Side-chain swaps in a minibinder against a LytTR-type domain

The target, from a bacterial HTH LytTR-type domain-containing protein, had this sequence: MKLTVEEHPGLPDIEVDIRCPSIDRRVEAIVAAANAAERRLLGANEQGTFILEPAQVLYAESVDGRSFLYGRDRVLESPLRLYELEAELAGSEFVRASKSLLVNFDAVRGLRPYPNARIELILENGEHLIASRQYAPAIKRKIGL

The starting design was a minibinder of 65 residues: MTERERIIAVLSAMEDYVEEKMMRYDRRGLNSTDPRERAYYFELAQELNPVDNLLIAQIDEMRAQ

The site lay mostly on the target's strands and loops. Target residues Tyr114, His128, Leu129 and Ile130 offered surfaces for packing, among the basic Lys99, Arg118 and Arg133 and the acidic Glu61 and Glu120. All structures and effects on binding came from a model's assessment of the interface, not from measurement.

The binder's first helix made most of the starting contacts. Its Glu15 and Asp16 formed salt bridges with target Arg133 and Lys99, respectively, and its Arg24 and Arg27 both paired with target Glu61. Binder Met23, Asp26 and Leu30 gathered around target Ile130, while binder Asn31 hydrogen-bonded to the backbone of target His128. From the second helix, Asn49 reached target Asn116 and Ile56 rested against target Arg133.

The first mutant changed binder phenylalanine 42 to valine, in the second helix, and was predicted to impair binding. The phenylalanine had only grazed target Tyr114, yet with valine the binder could not be placed reliably on the target. So light a contact did not explain the result, although the ring may have supported the binder's own fold. The starting design was kept.

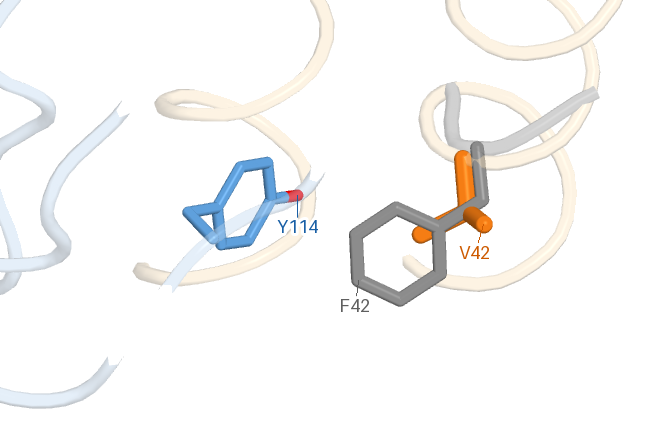
Phenylalanine 42 to valine beside target Tyr114, with the old side chain in gray, the new one in orange and the target in blue. In every panel, a dashed line is a polar contact in that particular model; only those that persist from model to model count as bonds in the text.

Swapping aspartate 52 to glutamate, also in the second helix, increased predicted affinity. The aspartate had scarcely reached target Arg133, whereas the glutamate formed salt bridges with both Arg118 and Arg133 of the target. The extra methylene group probably carried the same negative charge within range of these arginines. This mutant became the best design so far.

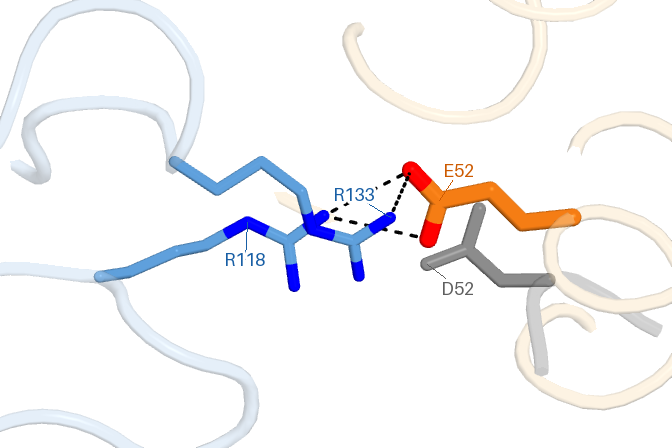
Aspartate 52 to glutamate, with target Arg118 and Arg133.

In the first helix, changing methionine 23 to phenylalanine was computed to be strongly unfavorable. The methionine had nestled against target Arg118, Ile130 and Ser132, but the mutant gave no dependable bound arrangement. A rigid ring may have been too bulky for a space that a flexible chain could enter. The swap was dropped.

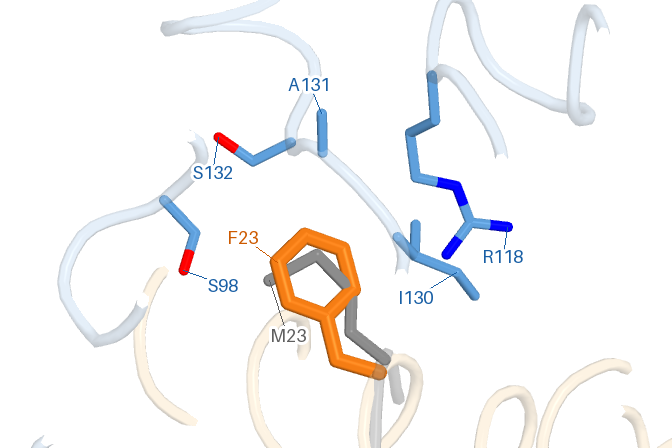
Methionine 23 to phenylalanine, near target Arg118, Ile130 and Ser132.

The mutant taking glutamate 20 to valine was inferior by the score to the best design so far. From the first helix, the glutamate had hydrogen-bonded to Ser100 in a target loop, and valine made no lasting contact. A short hydrocarbon side chain cannot accept that bond, which plausibly accounted for the decline. Binder Glu20 stayed.

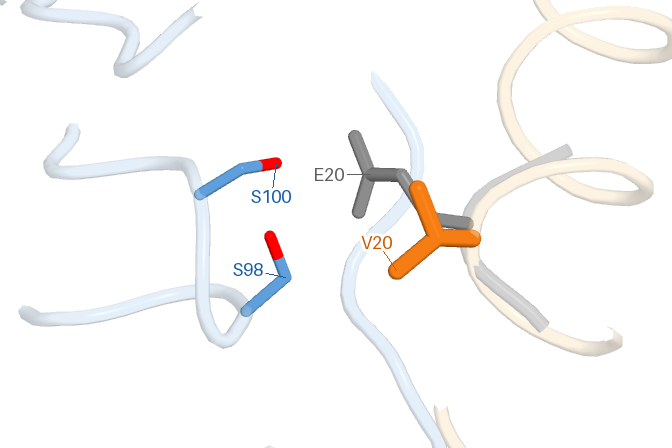
Glutamate 20 to valine, with target Ser98 and Ser100.

Farther along the helix, leucine 30 to arginine sharply decreased predicted affinity. The leucine had sat among target Tyr114, Glu120, His128 and Ile130, and with arginine the binder's placement became uncertain. A long, charged chain was probably a poor substitute for compact nonpolar packing on this patch, and the swap was not kept.

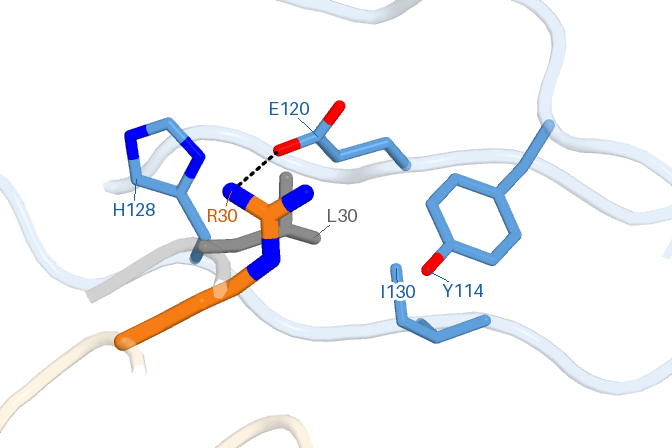
Leucine 30 to arginine, among target Tyr114, Glu120, His128 and Ile130.

Changing the binder's glutamate 52 to methionine was predicted to impair binding severely. The salt bridges to target Arg118 and Arg133 disappeared, and methionine found no steady partner. Elsewhere, target Arg118 exchanged its salt bridge with binder Glu19 for one with binder Asp26, and binder Arg27 gained packing against target Ile130. Since both acids had fared better than methionine, negative charge seemed to matter here, and length alone was not enough. Glu52 remained in the binder.

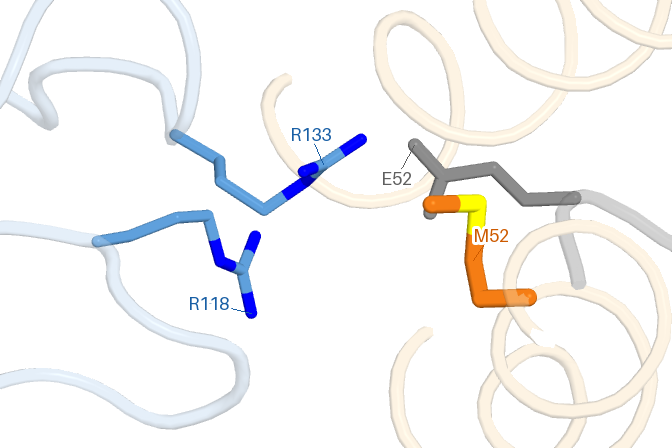
Glutamate 52 to methionine, beside target Arg118 and Arg133.

Aspartate 26 to methionine, in the first helix, was far inferior by the score. The aspartate had hydrogen-bonded to target Tyr114 and lain against both that ring and target Ile130. No trustworthy complex emerged with methionine, perhaps because it removed a good hydrogen-bond acceptor while adding length. The best design so far was unchanged.

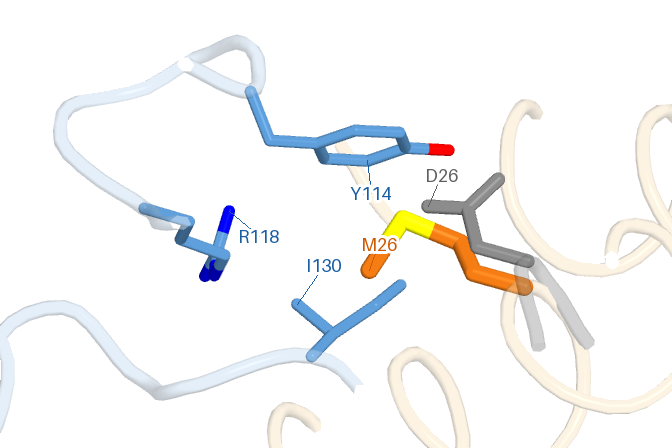
Aspartate 26 to methionine, with target Tyr114, Arg118 and Ile130.

The swap of leucine 30 to phenylalanine was computed to be highly unfavorable. Leucine's packing against target Tyr114, Glu120, His128 and Ile130 gave way to a binder with no well-defined position. Both side chains are hydrophobic, so the patch appeared to select for size and shape as well. Leucine was retained.

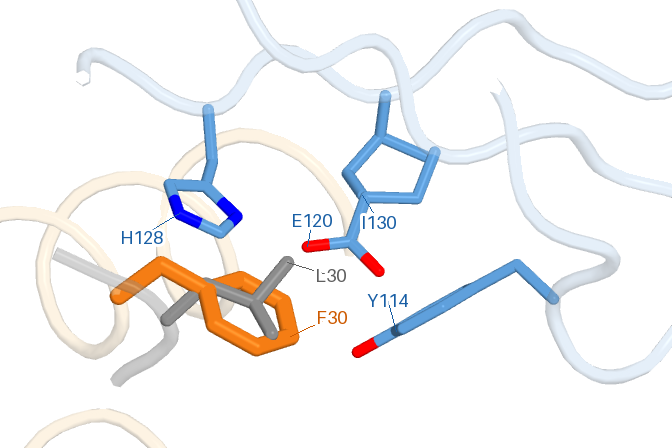
Leucine 30 to phenylalanine, among target Tyr114, Glu120, His128 and Ile130.

The next mutant combined glutamate 19 to aspartate, leucine 30 to phenylalanine and isoleucine 56 to phenylalanine, and its predicted affinity decreased greatly. Beforehand, binder Glu19 had paired with target Arg118, binder Leu30 had covered the patch around target Tyr114, and binder Ile56 had brushed target Arg133. Afterward, the complex could not be modelled with confidence. The swap at position 30 had been damaging alone and may have sufficed here, so the other two could not be judged. None was carried forward.

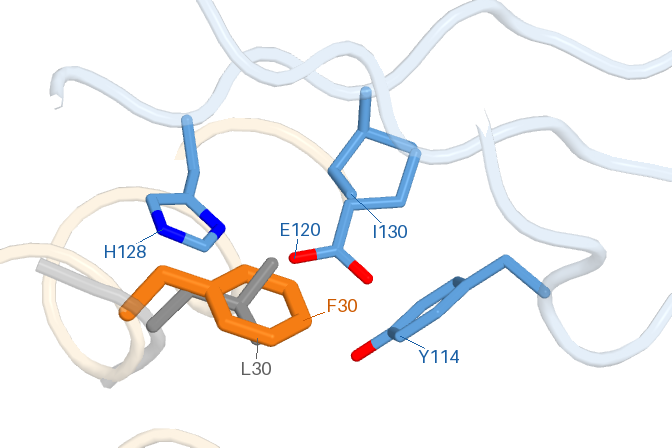
Leucine 30 to phenylalanine in the combined mutant, with target Tyr114, Glu120, His128 and Ile130.

Changing methionine 23 to asparagine was predicted to improve binding. Where methionine had simply packed, asparagine hydrogen-bonded to target Arg118 and Ser132 while still touching target Ile130. A small amide seemed to suit this partly polar spot better than either methionine or phenylalanine.

The neighboring contacts shifted too. Binder Asp26 gained a salt bridge with target Arg118, while binder Glu19 gave up its own, settled against target Ser132 and hydrogen-bonded to the backbone of target Arg133. Binder Glu52 lost its bridges to the target arginines. The gain may therefore have reflected a reorganized polar network. With Asn23 and Glu52, this mutant became the best design so far.

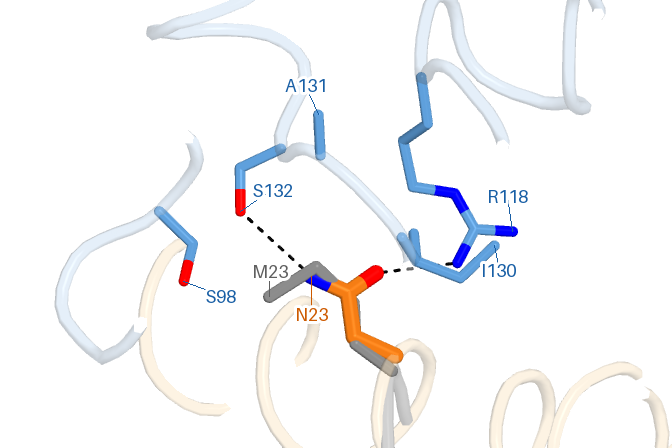
Methionine 23 to asparagine, near target Arg118, Ile130 and Ser132.

One helical turn away, arginine 27 to histidine caused a large decrease in predicted affinity. Histidine preserved the packing against target Leu129 and made a hydrogen bond to target Glu127, but the salt bridge to target Glu61 was gone. The shorter, mostly neutral side chain apparently could not replace arginine's reach and charge, and the swap was discarded.

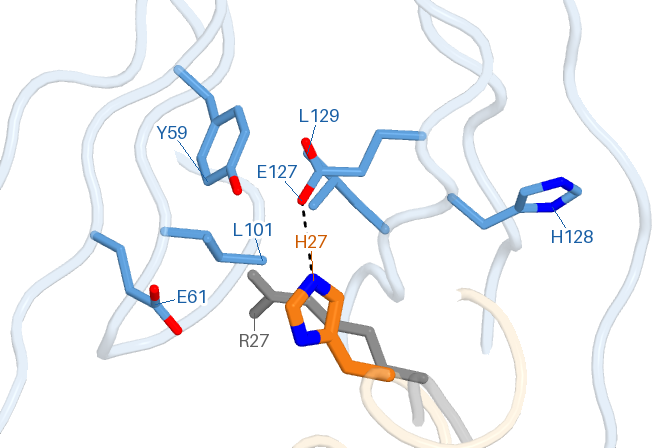
Arginine 27 to histidine, with target Glu61, Glu127 and Leu129.

Leucine 30 to isoleucine proved inferior by the score. Both isomers lay against target Tyr114, Glu120, His128 and Ile130, so the contacts offered no explanation. Isoleucine branches closer to the backbone, which might have altered the fit or made the helix less stable. Binder Leu30 stayed in place.

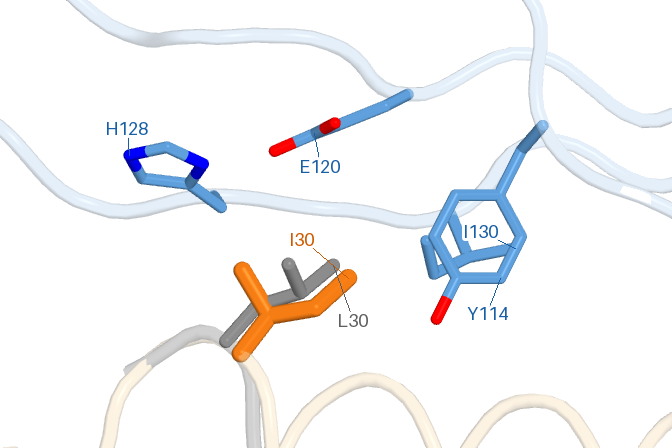
Leucine 30 to isoleucine, among target Tyr114, Glu120, His128 and Ile130.

Swapping aspartate 26 to threonine was computed to be unfavorable. Threonine touched target Tyr114 and Ile130 but lacked the aspartate's hydrogen bond to that tyrosine and its salt bridge to target Arg118. Binder Asn23 also lost its bond to target Ser132, although binder Arg24 gained one to the backbone of target Ser62. A hydroxyl seemed unable to stand in for the carboxylate, and aspartate was kept.

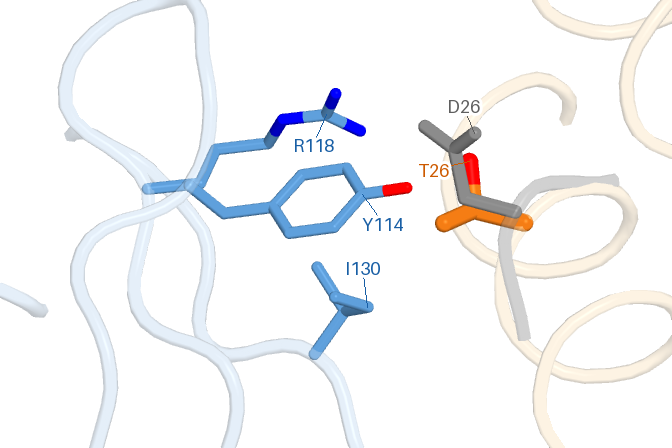
Aspartate 26 to threonine, beside target Tyr114, Arg118 and Ile130.

At the same position, aspartate 26 to valine was predicted to impair binding greatly. Valine reproduced the contact changes seen with threonine, and in addition binder Leu30 lost its packing against target Tyr114. Threonine and valine are similar in shape, so the comparison suggested that polarity mattered. Methionine had also done very poorly, consistent with a need for a short acid between the target's tyrosine and arginine. Valine was rejected.

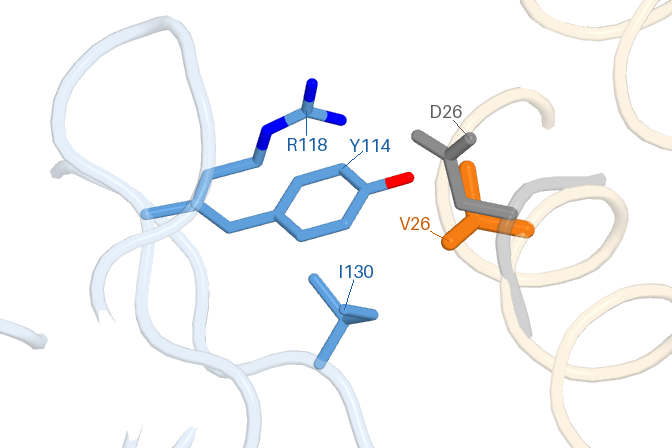
Aspartate 26 to valine, beside target Tyr114, Arg118 and Ile130.

The mutant changing methionine 22 to phenylalanine, in the first helix, was much inferior by the score. Methionine had only skimmed target Asn116 and Arg118, whereas the ring packed against that arginine. Meanwhile, binder Asn23 lost its hydrogen bond to target Ser132. The added bulk may have disturbed the adjacent polar network, and the swap was set aside.

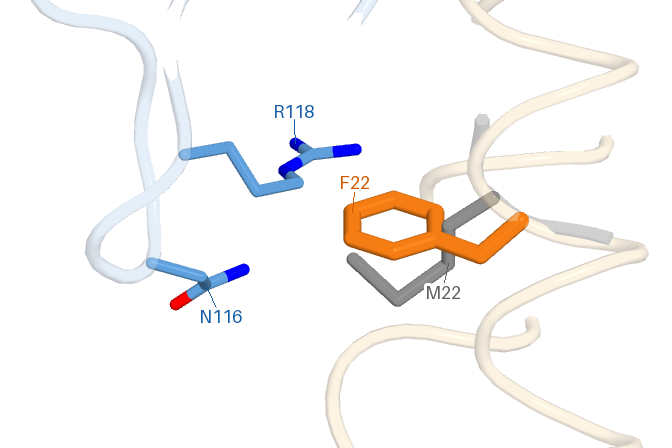
Methionine 22 to phenylalanine, with target Asn116 and Arg118.

Leucine 30 to arginine, now made in the binder carrying Asn23, decreased predicted affinity. This time a bound arrangement was obtained, in which arginine lay against target Tyr114, Glu120 and His128 and formed a salt bridge with the glutamate. Binder Arg24 also gained a hydrogen bond to the backbone of target Ser62. However, the new arginine lacked leucine's contact with target Ile130 and came close to the positive charge of target Arg112. Lost packing and repulsion probably outweighed the gains, and leucine was again retained.

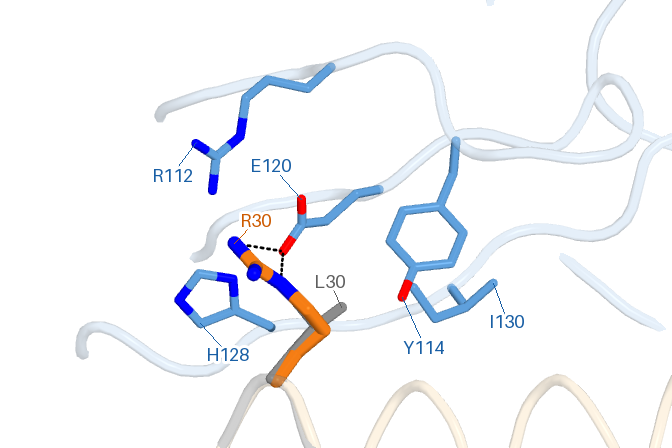
Leucine 30 to arginine, with target Arg112, Tyr114, Glu120, His128 and Ile130.

Together, glutamate 15 to tyrosine, methionine 22 to glutamine and glycine 29 to alanine were computed to be favorable. In the best design so far, binder Glu15 had made only glancing contact with target Arg133, and tyrosine now lay against that residue. Binder Gln22 packed against target Arg118, which methionine had merely brushed. Position 29 had no steady target contact before or after, though alanine generally stabilizes a helix relative to glycine. No swap was tested alone, so none could be given the credit, and all three were carried forward.

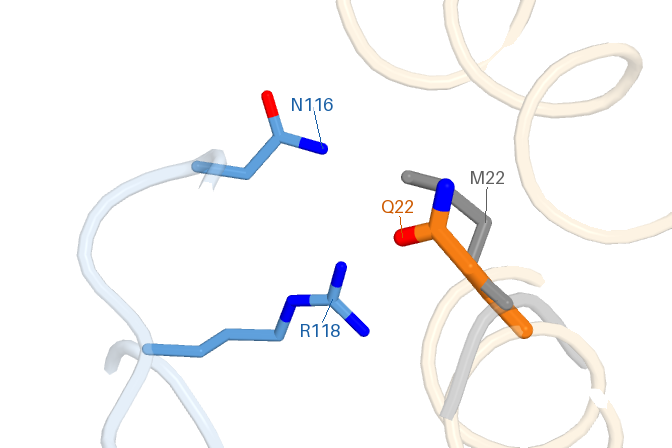
Methionine 22 to glutamine in the combined mutant, with target Asn116 and Arg118.

This mutant was the best design overall, differing from the start by Tyr15, Gln22, Asn23, Ala29 and Glu52. It was far superior to the starting design by the score, and its interface was predicted with confidence. Its sequence was: MTERERIIAVLSAMYDYVEEKQNRYDRRALNSTDPRERAYYFELAQELNPVENLLIAQIDEMRAQ

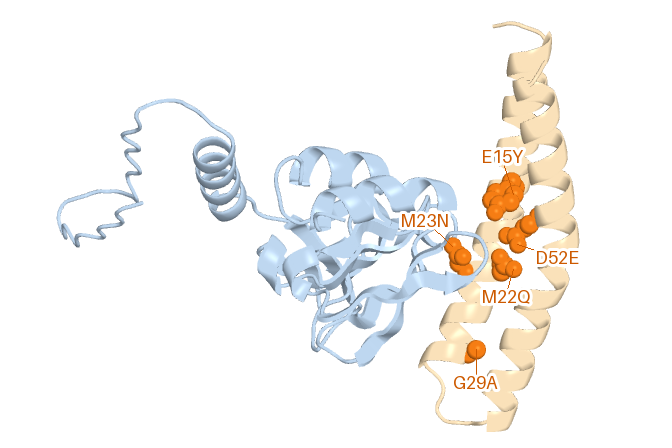
The whole final complex, with the target in pale blue, the binder in pale orange and the side chains that differ from the start as orange spheres.

Against this target, the predictions favored an interface carried by the binder's first helix, especially positions 23, 26, 27 and 30. They preferred a small amide at 23 for hydrogen bonds to target Arg118 and Ser132, and aspartate at 26 to engage target Tyr114 and Arg118. Arginine suited position 27, where it reached target Glu61, and leucine outperformed every alternative tried at 30, on the patch around target His128 and Ile130. Glutamate was favored at 20, facing target Ser100, and at 52, although the latter's salt bridges did not persist. Binder Tyr15, Gln22 and Ala29 were supported only as a group, while binder Asp16, Arg24, Asn31 and Asn49 made contacts whose importance went untested.

The predictions argued against phenylalanine at binder positions 22, 23 and 30, nonpolar replacements for the acids at 20, 26 and 52, histidine at 27, positive charge at 30, and shrinking Phe42 to valine. Overall, they favored well-matched polar side chains around target Arg118, next to one closely fitted leucine.